# Reshaping a nanobody against a bacterial ferredoxin

The starting design was a 126-residue nanobody (VHH) modelled against a bacterial ferredoxin.

Target sequence: MTEPIYQKHVFICVNVREGKISCKGMELVEEMKRILNEKGIGKEIRVNKSGCLGQCALGPMIVVYPEGIWYSKVSIKDIEVIVNEHLIGGHPVERLRIR

Starting nanobody: EVQLQASGGGLVQAGGSLRLSCAASGRSYSIIATAWFRQAPGKEREFVTAIAWLNGKTSYTDSVKGRFTISRDNAKNTVYLEMNSLKPEDTAVYYCATSKSYDGKHLPSEDFYDYWGQGTQVTVSS

Modelled complex:
Amino acid sequence: MTEPIYQKHVFICVNVREGKISCKGMELVEEMKRILNEKGIGKEIRVNKSGCLGQCALGPMIVVYPEGIWYSKVSIKDIEVIVNEHLIGGHPVERLRIR
Amino acid sequence: EVQLQASGGGLVQAGGSLRLSCAASGRSYSIIATAWFRQAPGKEREFVTAIAWLNGKTSYTDSVKGRFTISRDNAKNTVYLEMNSLKPEDTAVYYCATSKSYDGKHLPSEDFYDYWGQGTQVTVSS
Repeated sequence: MTEPIYQKHVFICVNVREGKISCKGMELVEEMKRILNEKGIGKEIRVNKSGCLGQCALGPMIVVYPEGIWYSKVSIKDIEVIVNEHLIGGHPVERLRIR
Repeated sequence: EVQLQASGGGLVQAGGSLRLSCAASGRSYSIIATAWFRQAPGKEREFVTAIAWLNGKTSYTDSVKGRFTISRDNAKNTVYLEMNSLKPEDTAVYYCATSKSYDGKHLPSEDFYDYWGQGTQVTVSS
């Protein structure tokens, strides 16, 4: 078995800081899962809840592998754009990209 | 939002080969599944083969297995159908179609596909 289990892994920071300021990360996870399931590709792209990715000041953060693309200050409205243009289309969303 | 250009058809003798192309213009997120269907004169359109965009998984109707190969070129947003060992019963208009979603159970169903090309004629003489 040499085939990858998933074509891509998405890691979304759901870190909860003191004062409970990180609740938007969970909404991003759920929205991305909803869209992927609607498109029938949830088995190809894994959405992972992540703790701190080391860049919480730039949150909400999303990282996509295998490419190693980092997105910052992601809003719920950005999720469909990331899915369509990057995860399916192969073109990172440059306005959100920090690395 | 997606336009499909099917090409590569023509007249060929039995036993010959042809390569069809289905080029998609527009955004690739509308081509999560791509299929070829064919329609012979007086017959209903039938499923031939499909390919999944993300993982390249293929499906074939039994009558073409071993003779036809579907493939994709990610850089060109193009799907190919390599047809070998052609028979007169392969004569048909070949249509490519794409779906904005993937569902392996429904790949043979015409209603599953959102966008259709104009078709290209394949004629196999005996």

Numbering is sequential along each chain, not by an antibody scheme. All structures were computer models, and all binding effects were predicted from them rather than measured.

The nanobody sat across two target helices and nearby loops. In CDR1, Y29 rested on target N84 and I88, and I32 on target K39, I41 and I88. In CDR2, L54 met target I41 and E44, while N55 lay against target Q7 and hydrogen-bonded to target E44. In CDR3, S101 leaned on target K39, and Y102 made a backbone-to-backbone hydrogen bond with that lysine.

Each step made replacements in the baseline, the best nanobody up to that point.

## Step 1: A33->L/S109->R

Neither A33 in CDR1 nor S109 in CDR3 had a steady contact with the target. As a variant of the baseline, A33->L/S109->R was predicted to be a stronger binder, and both replacements were kept. The new residues also stayed clear of the target, so contacts did not explain the gain. An effect on loop shape was possible.

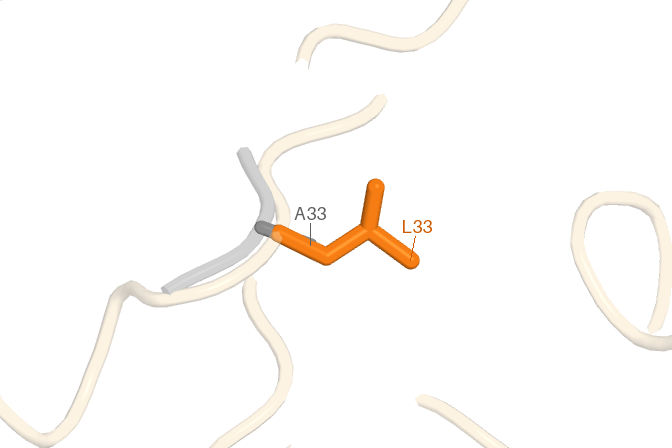
Close-up of A33->L, with no target residue near enough to draw; close-ups show old side chains in gray, new ones in orange and target residues in blue. Each close-up shows one of several predicted models, with close polar atoms joined by dashes; the discussion ignores those that don't recur across predictions.

## Step 2: R27->F/Y29->V

In the baseline's CDR1, R27 formed a salt bridge with target E85, and Y29 lay against target N84 and I88. The predicted effect of R27->F/Y29->V was strongly detrimental, and the pair was dropped. The variant could not be placed reliably on the target. Phenylalanine cannot form a salt bridge and valine has much less reach than tyrosine, so either could have been responsible.

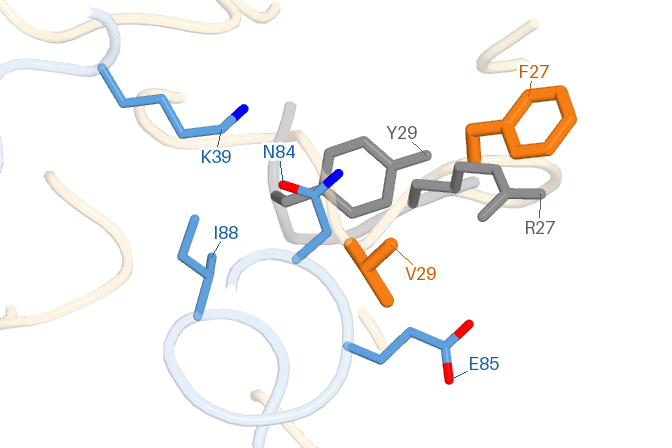
Close-up of R27->F/Y29->V with target K39, N84, E85 and I88.

## Step 3: S101->F/Y102->F

These CDR3 neighbors both met target K39, S101 by packing and Y102 through its backbone. In the models, S101->F/Y102->F engaged the target far less strongly than the baseline did, and it was discarded. No dependable binding position emerged. A rigid ring at 101 may have fitted poorly beside the lysine, though the loss of the tyrosine hydroxyl could also have mattered.

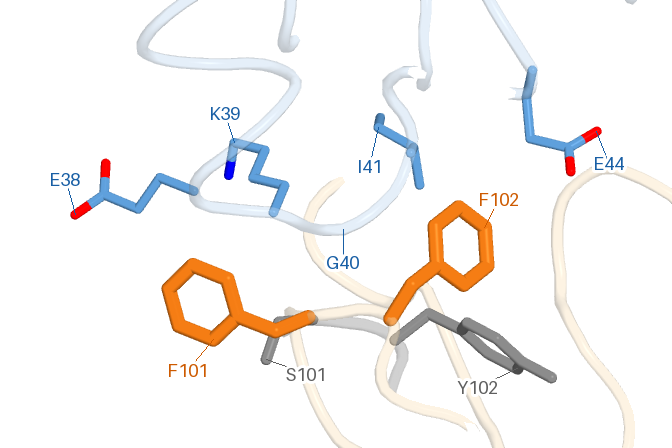
Close-up of S101->F/Y102->F laid onto the earlier design's pose, with target E38, K39, G40, I41 and E44.

## Step 4: S28->G/S101->P

S28 in CDR1 only grazed target I88 and G89, while S101 rested on target K39. The S28->G/S101->P variant's predicted engagement faded sharply, leaving the baseline unchanged. Its placement was uncertain. Glycine loosens a backbone and proline constrains one, so either contact loop may have lost its shape.

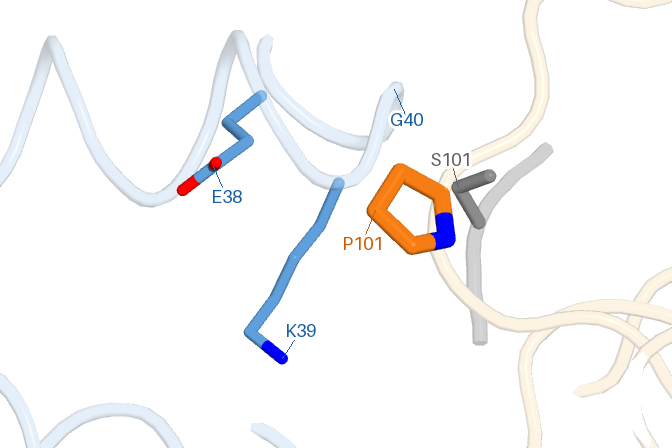
Close-up of S101->P laid onto the earlier design's pose, with target E38, K39 and G40.

## Step 5: S28->F/S101->Y

Aromatic rings replaced the same serines, one at the edge of target I88 and G89 and the other against target K39. The computed effect of S28->F/S101->Y was highly unfavorable, and neither was retained. Again the model settled on no trustworthy pose. The result echoed the earlier ring at 101, but both rings had come with a second replacement.

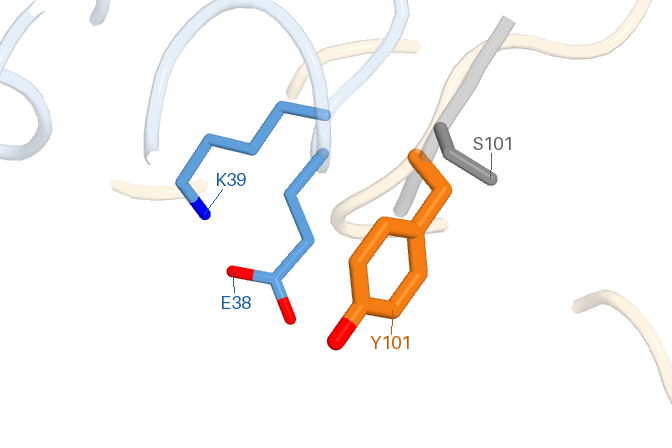
Close-up of S101->Y with target E38 and K39.

## Step 6: Y29->T/L54->Y

Y29 covered target N84 and I88, and L54 in CDR2 lay on target I41 and E44. Basically, Y29->T/L54->Y pushed predicted binding steeply downward, so the baseline stood. No convincing complex was obtained. Threonine, like valine before it, is short and branched near the backbone and may have suited position 29 poorly. Tyrosine may also have been too bulky at 54.

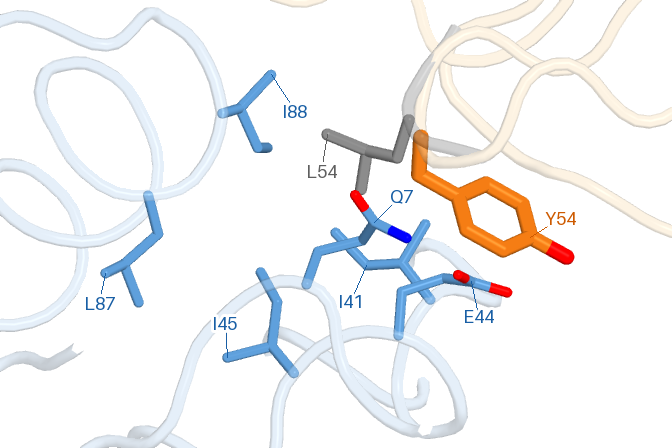
Close-up of L54->Y laid onto the earlier design's pose, with target Q7, I41, E44, I45, L87 and I88.

## Step 7: S30->L/S101->R

S30 in CDR1 had no lasting target contact, and S101 sat against target K39. S30->L/S101->R was predicted to make a stronger binder and became the baseline. L30 made no steady contact, while R101 preserved the packing on target K39. Despite their like charges, arginine and lysine can lie together along their hydrocarbon stems. That flexible reach may have fitted where rings and proline had not, although the gain could not be assigned to R101 alone.

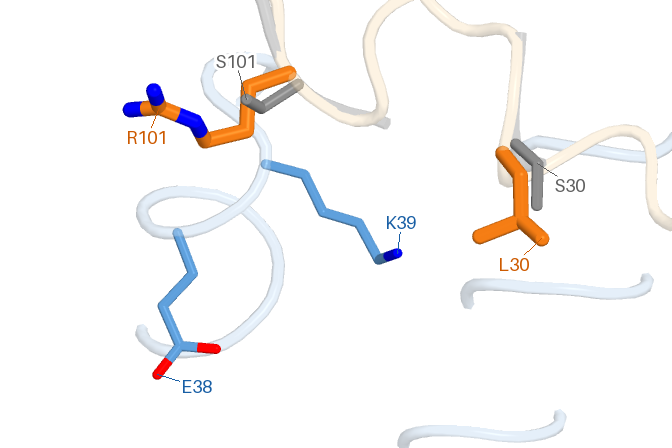
Close-up of S30->L/S101->R with target E38 and K39.

## Step 8: Y29->E/I32->V

Y29 still rested on target N84 and I88, while I32 in this baseline packed against target K39. The modelled effect of Y29->E/I32->V was favorable, and both were carried forward. E29 kept the contact with target N84 but gave up I88. V32 now met target I41 and I88, and the binder's L54 also reached target I45.

The smaller valine may have let the nanobody settle onto these hydrophobic isoleucines. Glutamate, longer than the valine and threonine tried at 29, could still reach the polar asparagine.

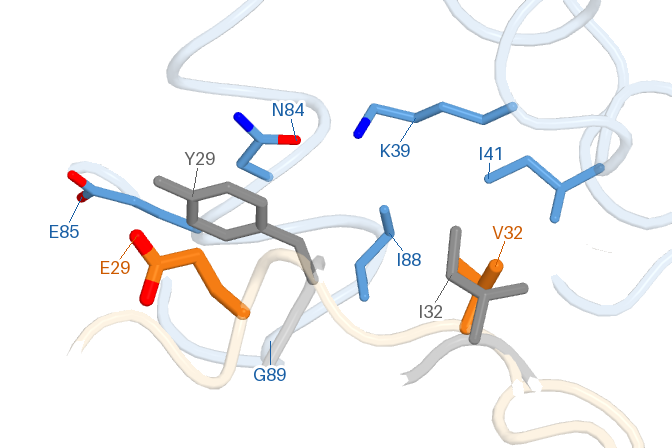
Close-up of Y29->E/I32->V with target K39, I41, N84, E85, I88 and G89.

## Step 9: I31->S/Y102->S

I31 in CDR1 brushed target I88, and Y102 held the backbone hydrogen bond to target K39. The I31->S/Y102->S variant was predicted to engage the target far less strongly than the baseline, and it was set aside. Its position on the target was unresolved. Serine can make the same backbone bond, so the lost side chains may have been supporting the loops.

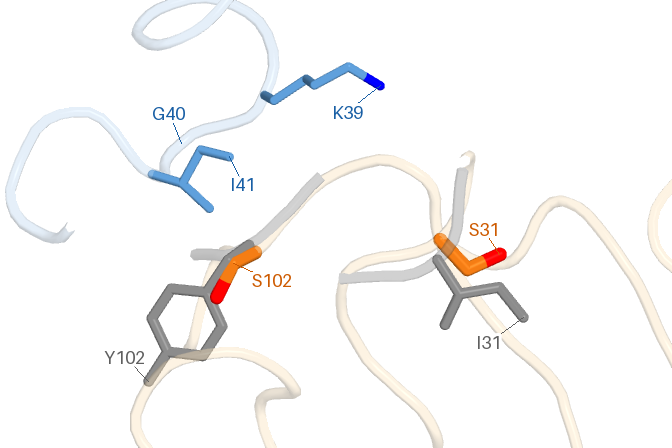
Close-up of I31->S/Y102->S with target K39, G40 and I41.

## Step 10: A52->L/K100->L

A52 in CDR2 had no steady target contact, and K100 in CDR3 only skimmed target K39. With A52->L/K100->L, modelled engagement fell away sharply, and the pair was not kept. The variant had no reliable pose, and the sparse original contacts did not explain why. Either leucine might have disturbed the nanobody's own packing.

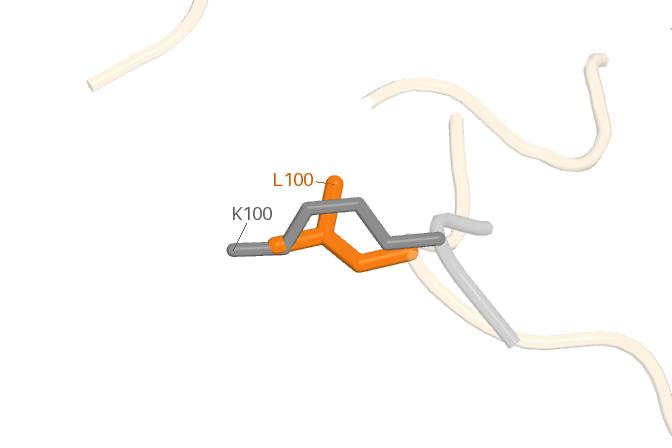
Close-up of K100->L, with no target residue near enough to draw.

## Step 11: R27->K/Y102->N

By now R27 only grazed target N84, while Y102 remained backbone-bonded to target K39. R27->K/Y102->N had an unfavorable predicted effect and was dropped. K27 made no steady contact, and N102 retained the backbone bond. That bond alone therefore did not secure the result; the tyrosine side chain or the arginine may have contributed something more.

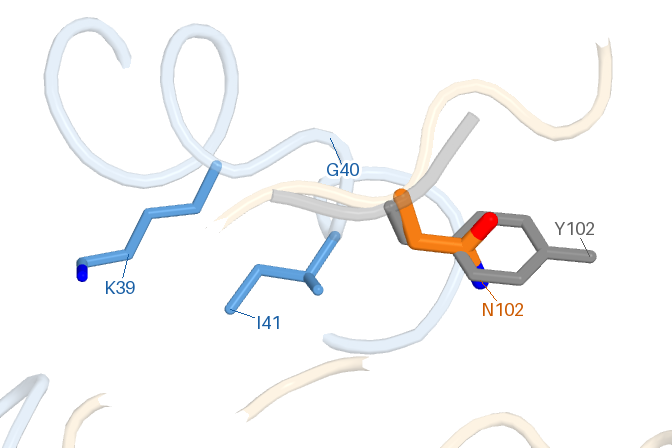
Close-up of Y102->N with target K39, G40 and I41.

## Step 12: E29->D/L30->P

E29 lay against target N84, and L30 lightly touched target K39 and N84. E29->D/L30->P drove predicted binding far downward, and the baseline was retained. D29 had no steady contact. P30 rested on target N84 and I88, but the binder's V32 lost its packing on target I41. Aspartate, one carbon shorter than glutamate, may have lacked the reach, and proline may have bent CDR1 out of register.

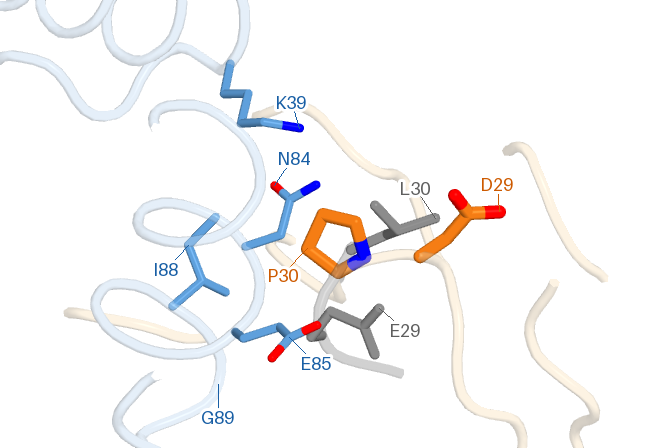
Close-up of E29->D/L30->P with target K39, N84, E85, I88 and G89.

## Step 13: W53->A/L54->V

In CDR2, W53 brushed target I88, and L54 covered target I41, E44 and I45. W53->A/L54->V was predicted to be about as effective a binder as the baseline and was not adopted. A53 made no steady contact, while V54 kept leucine's partners and added target Q7 and I88. The wider contact brought no net gain, but it suggested that a compact aliphatic residue suited position 54 and that the tryptophan was dispensable.

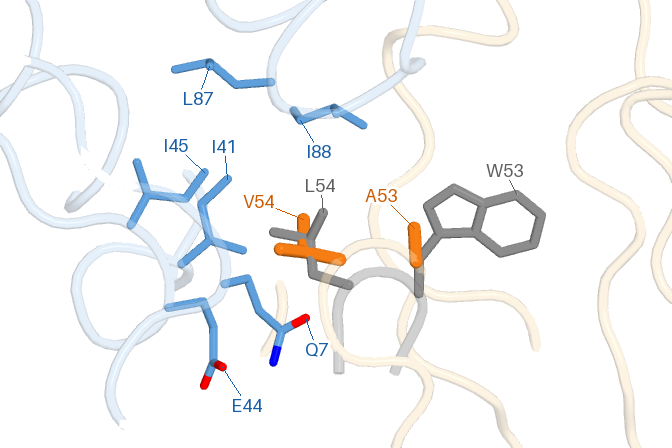
Close-up of W53->A/L54->V with target Q7, I41, E44, I45, L87 and I88.

## Step 14: I31->L/Y102->Q

I31 made slight contact with target I88, and Y102 met target K39 backbone to backbone. The computed effect of I31->L/Y102->Q was detrimental, so neither was kept. L31 still just reached target I88. Q102 preserved the backbone bond, lay against target G40 and I41, and hydrogen-bonded to target E44. These added contacts did not account for the decline, which may have come from altered loop support at either position.

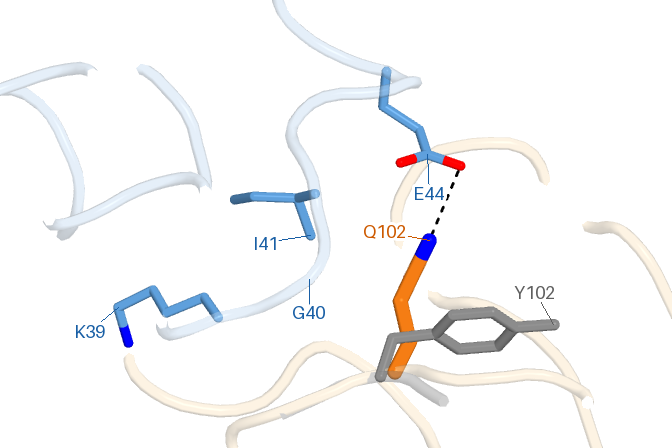
Close-up of Y102->Q with target K39, G40, I41 and E44.

## Step 15: W53->A/H106->R

W53 grazed target I88, and H106 in CDR3 had no steady target contact. In the models, W53->A/H106->R engaged the target more strongly than the baseline did, and both were adopted. Neither new residue made a steady contact, but the binder's L30 now rested on target N84. Removing the large ring may have let neighboring CDR1 shift. However, W53->A had given no net gain alongside L54->V, so its share of the credit was unclear.

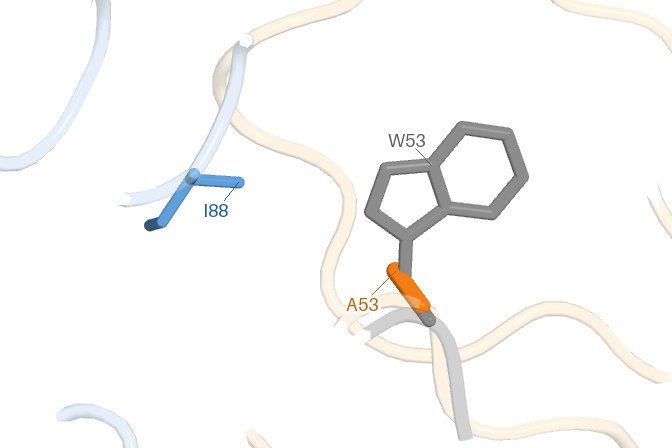
Close-up of W53->A with target I88.

## Step 16: R27->Y/I31->D

Both original residues were marginal contacts, R27 with target N84 and I31 with target I88. Predicted engagement faded markedly with R27->Y/I31->D, and the pair was rejected. Y27 had no steady contact. D31 formed a salt bridge with target K39 and the binder's V32 packed against that lysine, but E29 and L30 both lost their packing on target N84. The new charge pair may have drawn CDR1 toward one helix at the expense of the other.

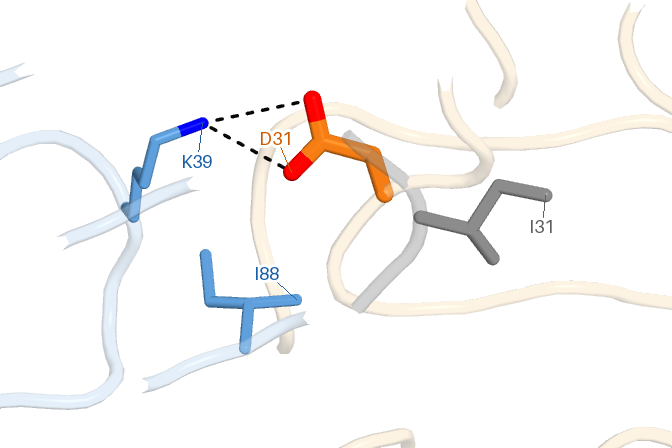
Close-up of I31->D with target K39 and I88.

## Step 17: D103->S/G104->D

Neither of these CDR3 residues had a steady contact with the target. The predicted effect of D103->S/G104->D was roughly neutral, and the baseline stayed. The new residues also remained off the interface, which probably explained why moving the negative charge along by one position mattered little.

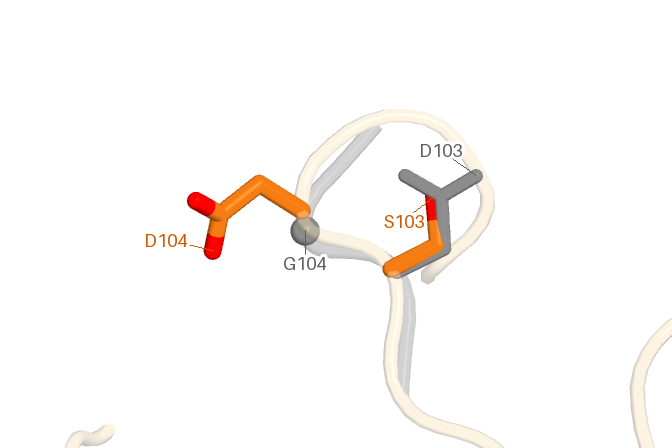
Close-up of D103->S/G104->D, with no target residue near enough to draw.

## The resulting design

The best design came from step 15 and carried Y29->E/S30->L/I32->V/A33->L/W53->A/S101->R/H106->R/S109->R. It was predicted to bind far better than the starting nanobody, although confidence in its modelled interface was only moderate.

Final nanobody: EVQLQASGGGLVQAGGSLRLSCAASGRSELIVLTAWFRQAPGKEREFVTAIAALNGKTSYTDSVKGRFTISRDNAKNTVYLEMNSLKPEDTAVYYCATSKRYDGKRLPREDFYDYWGQGTQVTVSS

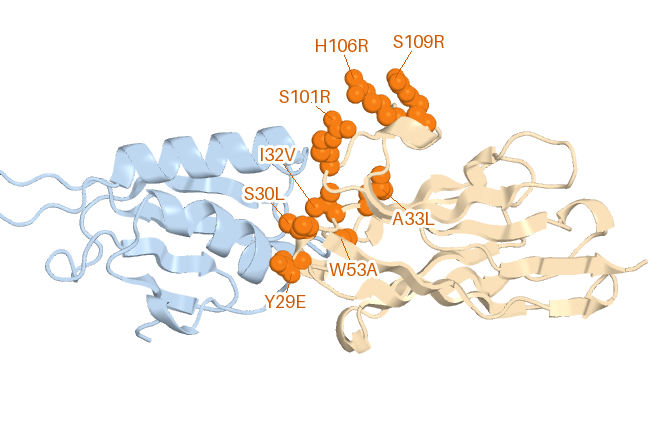
The whole final complex, with the target in pale blue, the binder in pale orange and side chains that differ from the start as orange spheres.

## What the target wants from a binder

The predictions favored compact aliphatic side chains over the target's hydrophobic patch: V32 on target I41 and I88, and L54 on target I41 and E44, with valine apparently tolerated at 54. Beside them, N55 lay against target Q7 and hydrogen-bonded to target E44, although it was never varied.

On the helix carrying target N84, they favored a side chain with reach at binder position 29. In the final model, E29 met target N84 and E85, with L30 also on target N84. At target K39, they favored long, flexible R101 together with Y102 and its backbone hydrogen bond. Every variant that replaced Y102, I31 or R27 fared worse.

The models argued against short side chains at 29, rings at 54 or 101, proline at 30 or 101, and leucines at 52 and 100 together. Because replacements always came in pairs, these position-level preferences remained inferences. New polar contacts were no guarantee: the variants that added a salt bridge to target K39 or a hydrogen bond to target E44 both lost ground. The predictions favored keeping contact with both target helices and the isoleucine patch at once.